An arginine near the start of the chain stands out on this face of the target, a DUF5675 family protein from Algoriphagus. It lies on a strand, in a site that mixes charged side chains with hydrophobic ones. The binder is a nanobody, numbered sequentially along its chain.

Target: MNRLILNREVKSLIQTQGRFRLMDKHGQCIYECYTLELPWMDNQVGKSCIPPGEYRLAHRRSPKYGDHIHVMEVPGRSYILIHPANFVTQLRGCIAVGEKRMDINGDGVPDVANSRKALERLLPLISNGDKLIVL

Starting nanobody: EVQLVESGGGVVQPGGSLRLSCVASRIKLSDYATAWYRQTPGNQRDWLATIDSDGNTFYADSVKGRFTVSRDNAKNTVYLQMNSLRPEDTALYYCRDGYYGYWGQGTLVTVSS

The arginine is R3. At the start, binder D52 forms salt bridges with target R3 and K131, and binder D54 also pairs with K131. The nanobody's W47 and F58 share contact with target I5, its A33 and S53 hydrogen-bond to target E54, and its A35 and R96 rest against target L135.

All structures and binding effects here come from computer prediction, not from laboratory experiments. Every substitution is in the nanobody, and each round is compared with the current lead, the best design so far.

## Round 1: positions 33 and 99

What do A33Y in CDR1 and Y99M in CDR3 do together?

Prediction: The pair is predicted to diminish binding. A33 hydrogen-bonds through its backbone to target E54, while Y99 only grazes target P52. The variant has no reliable pose, so its contacts are unknown. Tyrosine may be too bulky at 33, and the starting design remains the lead.

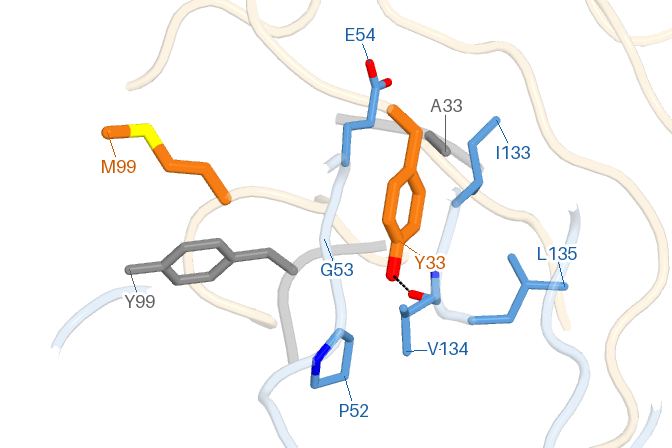
A33Y and Y99M near target P52, E54 and L135, with old side chains gray, new ones orange and target residues blue. Here and below, any dashes link polar atoms that lie close in one sampled model; the description keeps to bonds found in a majority of the models.

## Round 2: positions 53 and 99

How does the nanobody respond to S53Q in CDR2 with Y99H?

Prediction: Binding is expected to diminish. S53 holds target E54 through both backbone and side chain, a close fit that a longer glutamine might spoil. The variant cannot be placed with confidence, and neither substitution is kept.

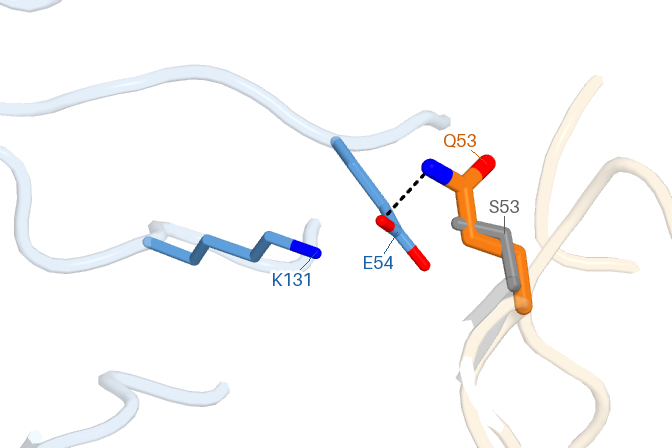
S53Q beside target E54 and K131.

## Round 3: positions 30 and 56

What follows from S30K in CDR1 and N56D in CDR2?

Prediction: These are predicted to boost binding greatly, and both enter the lead. N56 only brushes target R3, whereas the similarly sized but negative D56 forms a salt bridge with it. Binder F58 gains contact with target I133, and binder Y37 stops packing on target N7.

Position 30 makes no steady contact before or after. The salt bridge is the visible explanation, but the pairing leaves the credit open.

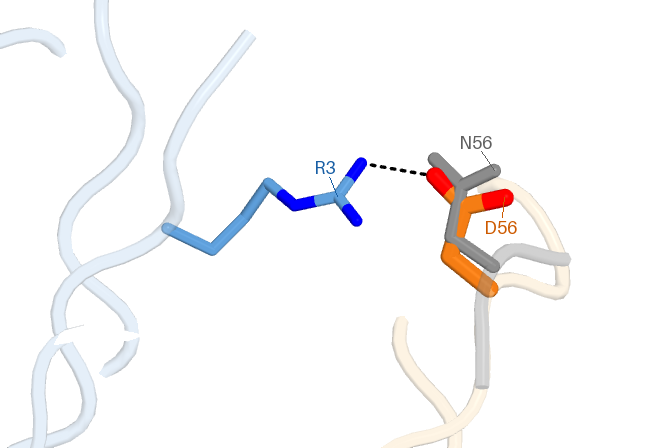
N56D beside target R3.

## Round 4: positions 53 and 56

What if CDR2 takes S53D and D56N?

Prediction: A large drop in binding is predicted, so the lead stands. No dependable pose emerges. Asparagine gives up the charge that pairs with target R3, and aspartate at 53 would probably repel target E54, the serine's hydrogen-bond partner.

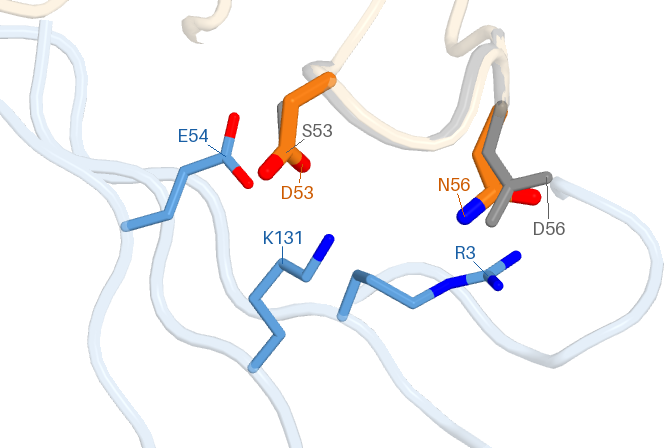
S53D and D56N, laid onto the earlier pose, with target R3, E54 and K131.

## Round 5: positions 33 and 58

How do A33S in CDR1 and F58Y in CDR2 fare?

Prediction: They are predicted to diminish binding sharply and are discarded. In the lead, A33 bonds to target E54 and F58 lies against target R3, I5, M23 and I133. Each substitution adds a hydroxyl, which is costly to bury without a partner. That is only a possible cause, since the variant's placement is uncertain.

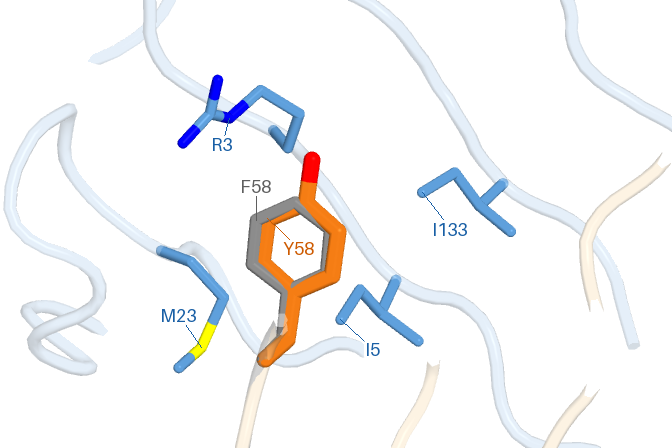
F58Y, laid onto the earlier pose, among target R3, I5, M23 and I133.

## Round 6: positions 35 and 56

What is the effect of A35I with D56Q?

Prediction: Modelled binding diminishes greatly, and the lead is unchanged. The small A35 already reaches target L135, so a branched isoleucine may crowd it. Glutamine at 56 cannot keep the salt bridge to target R3. There is no trustworthy pose to distinguish these explanations.

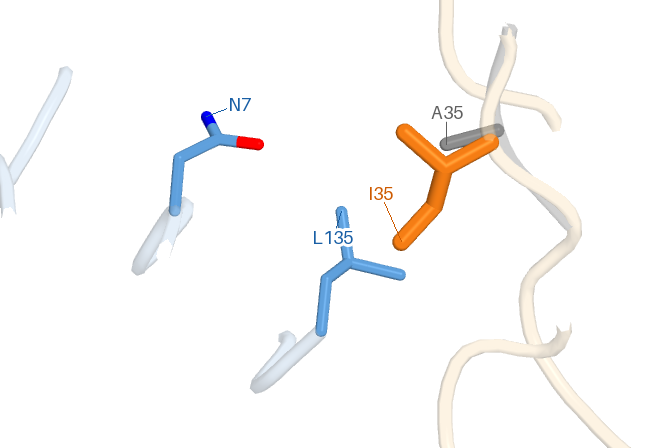
A35I, laid onto the earlier pose, near target N7 and L135.

## Round 7: positions 58 and 98

Where do F58K and the CDR3 substitution G98R take the design?

Prediction: The expected result is much diminished binding, and both are dropped. Lysine would replace a ring on a largely hydrophobic patch with a positive charge near target R3. G98 lightly touches target P52, G53 and L135, where arginine may lack room. These remain inferences, as the variant finds no convincing pose.

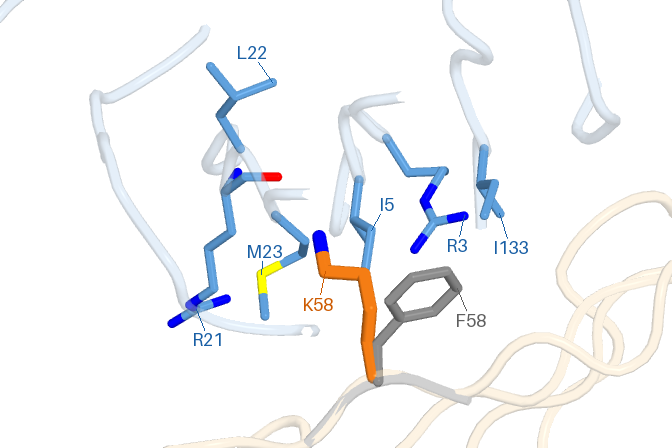
F58K, laid onto the earlier pose, near target R3, I5, M23 and I133.

## Round 8: positions 32 and 56

What happens with Y32F in CDR1 and D56N?

Prediction: Binding is predicted to stay about the same, and the lead is retained. Either ring at 32 just skims target E54. N56 loses the salt bridge to target R3, and binder F58 loses contact with target I133.

Unless Y32F compensates, that bridge matters less than round 3 suggests, and K30 may contribute without a steady contact. S53D also becomes the likelier cause of the loss in round 4.

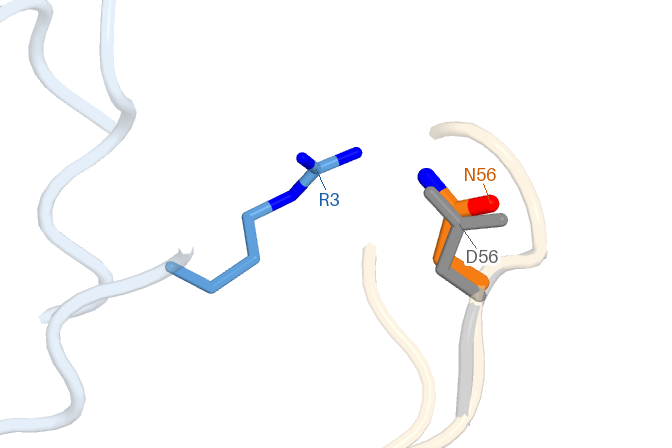
D56N beside target R3.

## Round 9: positions 52 and 59

What comes of D52P and Y59L, both in CDR2?

Prediction: A boost in binding is predicted, and this variant becomes the lead. D52 pairs with target K131 but sits near the like charge of target E54. Proline removes both interactions and packs on target I133, plausibly a useful exchange. Position 59 stays in faint contact with target M23.

Nearby, binder D54 gains a salt bridge to target R3, and binder F58 trades contact with target I133 for target G27.

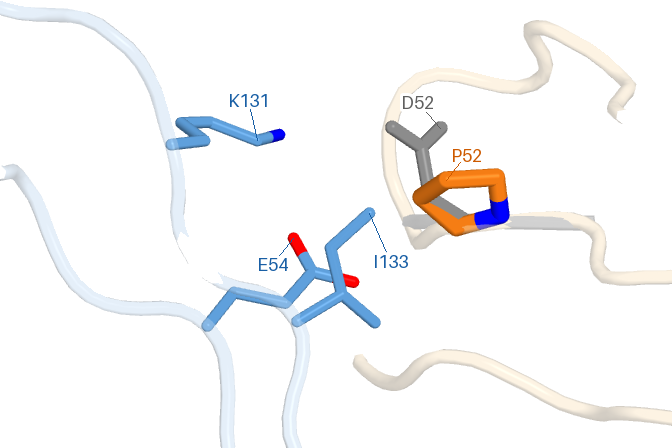
D52P among target E54, K131 and I133.

## Round 10: positions 52 and 96

How does the reversal P52D combine with R96K in CDR3?

Prediction: Together they are predicted to boost binding, and both are carried forward. D52 gives up the packing on target I133 and bridges target R3 and K131, again near target E54. K96 still packs on target L135 and lies near the positive target K11, but loses arginine's hydrogen bond to the L135 backbone. Binder Y37 packs on target N7 again, while the new D54 and F58 contacts of round 9 disappear.

With aspartate restored, the net gain over rounds 9 and 10 comes from Y59L, R96K or both. Their contacts do not show why.

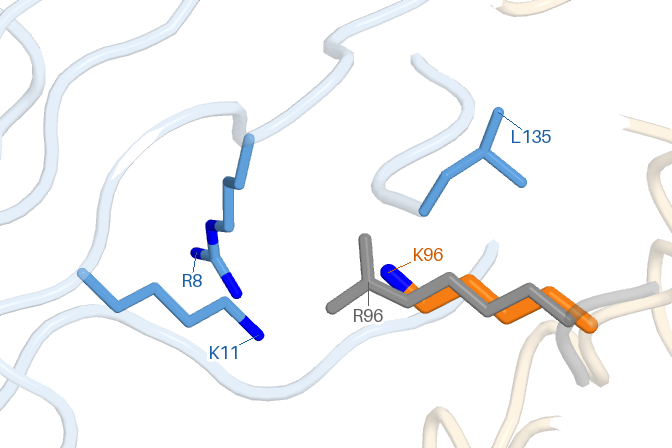
R96K near target R8, K11 and L135.

## Round 11: positions 53 and 98

What does S53D do alongside G98Q?

Prediction: Binding is computed to diminish steeply, so the lead holds. Aspartate again threatens to repel target E54. G98 makes a backbone hydrogen bond with target G53 in this lead, a close approach that any side chain might hinder. No reliable pose is available to check either idea.

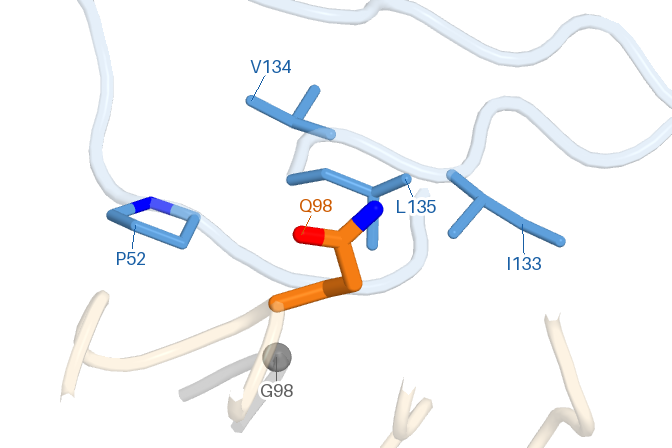
G98Q, laid onto the earlier pose, near target P52, I133, V134 and L135.

## Round 12: positions 52 and 99

What is the outcome of D52S with Y99V?

Prediction: This combination is predicted to diminish binding and is set aside. Serine loses the salt bridges to target R3 and K131 and hardly reaches target I133, so it may offer too little of either charge or packing. V99, like tyrosine, grazes target P52. New contacts from binder A33, D54 and K96 to target E54, R3 and L135, respectively, do not make up the difference.

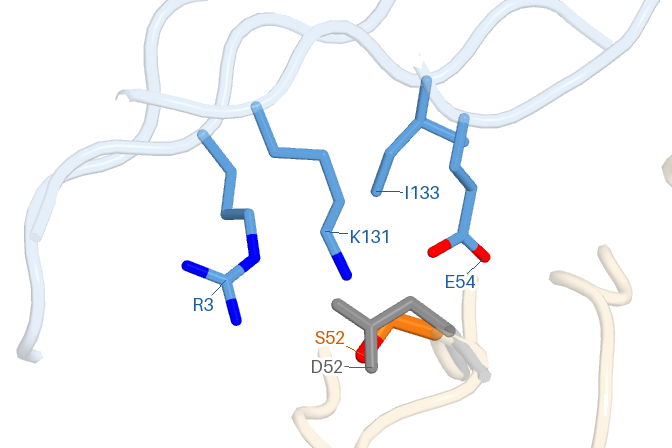
D52S among target R3, E54, K131 and I133.

## Round 13: positions 58 and 99

How does F58Y behave with Y99E?

Prediction: Predicted binding diminishes greatly, and the lead stays. The contacts do not explain it. Y58 keeps the packing on target R3, I5 and M23, adds I133 and hydrogen-bonds to R3. Binder K96 bonds to the target L135 backbone, and E99 remains marginal at target P52.

The hydroxyl has a partner here, which weakens the explanation offered in round 5. Both F58Y variants fare poorly, but each carries another substitution.

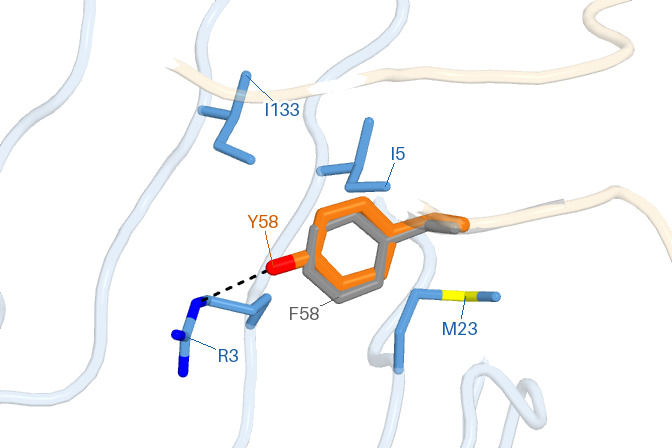
F58Y among target R3, I5, M23 and I133.

## Round 14: positions 32 and 52

What do Y32H and D52E bring?

Prediction: They are expected to diminish binding severely, and neither is adopted. H32, like tyrosine, scarcely touches target E54. E52 keeps the bridges to target R3 and K131 and adds packing on R3 and I133, though it remains near target E54. Binder D54 also gains target R3, and binder F58 gains target G27. These added contacts leave the loss unexplained.

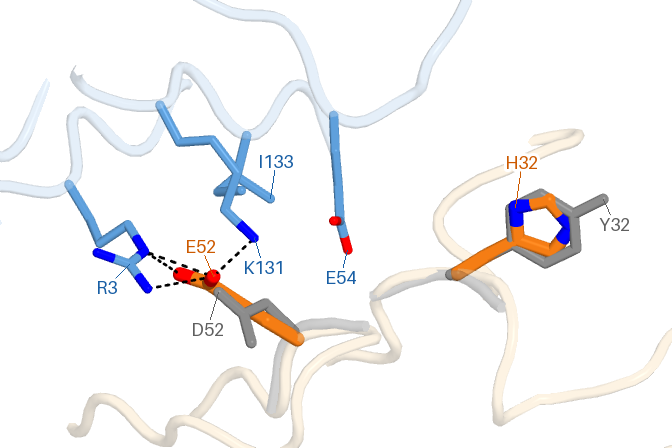
D52E and Y32H with target R3, E54, K131 and I133.

## Round 15: positions 52 and 54

What results from D52I and D54E in CDR2?

Prediction: The pair is predicted to boost binding and joins the lead. Isoleucine exchanges the salt bridges at 52 for packing on target R3 and I133, and removes the negative charge near target E54. At binder position 54, the longer glutamate bridges both target R3 and K131, where aspartate reaches only K131. The two seem to divide the work of packing and charge pairing, although neither is tested alone.

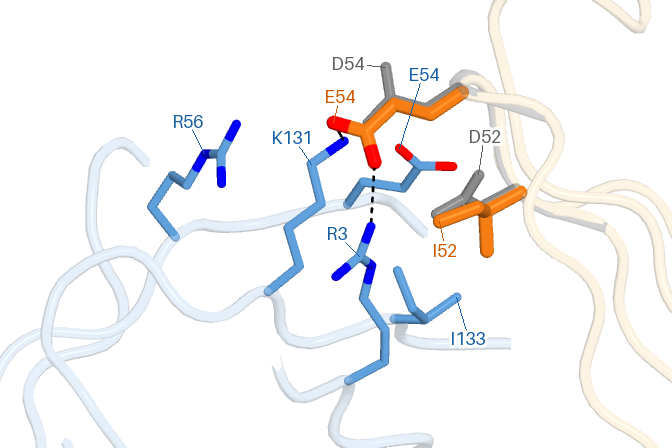
D52I and D54E among target R3, E54, R56, K131 and I133.

## Round 16: positions 35 and 99

What happens when A35M accompanies Y99R?

Prediction: A large loss of binding is predicted, and the lead is kept. The nanobody shifts on the target. M35 packs on target P52 in place of L135, while R99 leaves target P52 to bond with the backbone of target E73 and pack on P75.

Binder W47 moves from target I5 to L135, binder Y37 loses target N7, and binder S53 and E54 make new contacts with target K131. Crowding at 35 would fit round 6 too, but the arginine could also drive the shift.

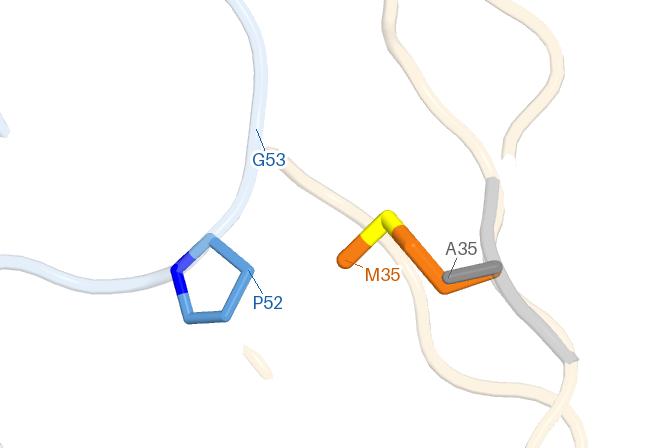
A35M near target P52 and G53, with the old binder laid onto the new pose.

## What this target wants

The best design comes from round 15 and carries S30K, D52I, D54E, N56D, Y59L and R96K. It is predicted to bind far better than the start, with a confidently modelled interface.

Final nanobody: EVQLVESGGGVVQPGGSLRLSCVASRIKLKDYATAWYRQTPGNQRDWLATIISEGDTFLADSVKGRFTVSRDNAKNTVYLQMNSLRPEDTALYYCKDGYYGYWGQGTLVTVSS

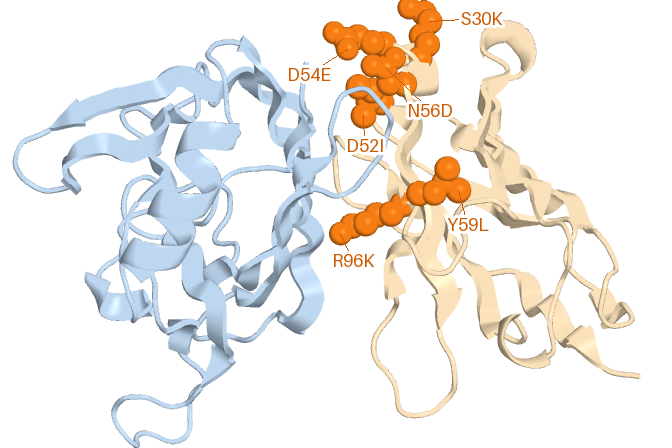
The final complex, with the target pale blue, the binder pale orange and side chains that differ from the start as orange spheres.

The predictions favor acidic CDR2 side chains facing target R3 and K131: glutamate at binder position 54 and, less certainly, aspartate at 56. With that glutamate present, they favor isoleucine at 52 against target R3 and I133. Aromatic binder residues W47 and F58 cover the patch around target I5, R21 and M23. Binder Y37 and K64 supply hydrogen bonds to target N7 and the G27 backbone, and binder K96 packs on target L135.

Small residues are favored where the chains come close: binder A33 and S53 at target E54, A35 at target L135, and G98 at target G53. The predictions argue against enlarging these, placing an acid at binder position 53, or replacing F58. Every variant lacking binder Y99 also fares worse, despite that residue's slight contact. Because all substitutions come in pairs, these preferences are firmer for combinations than for any single position.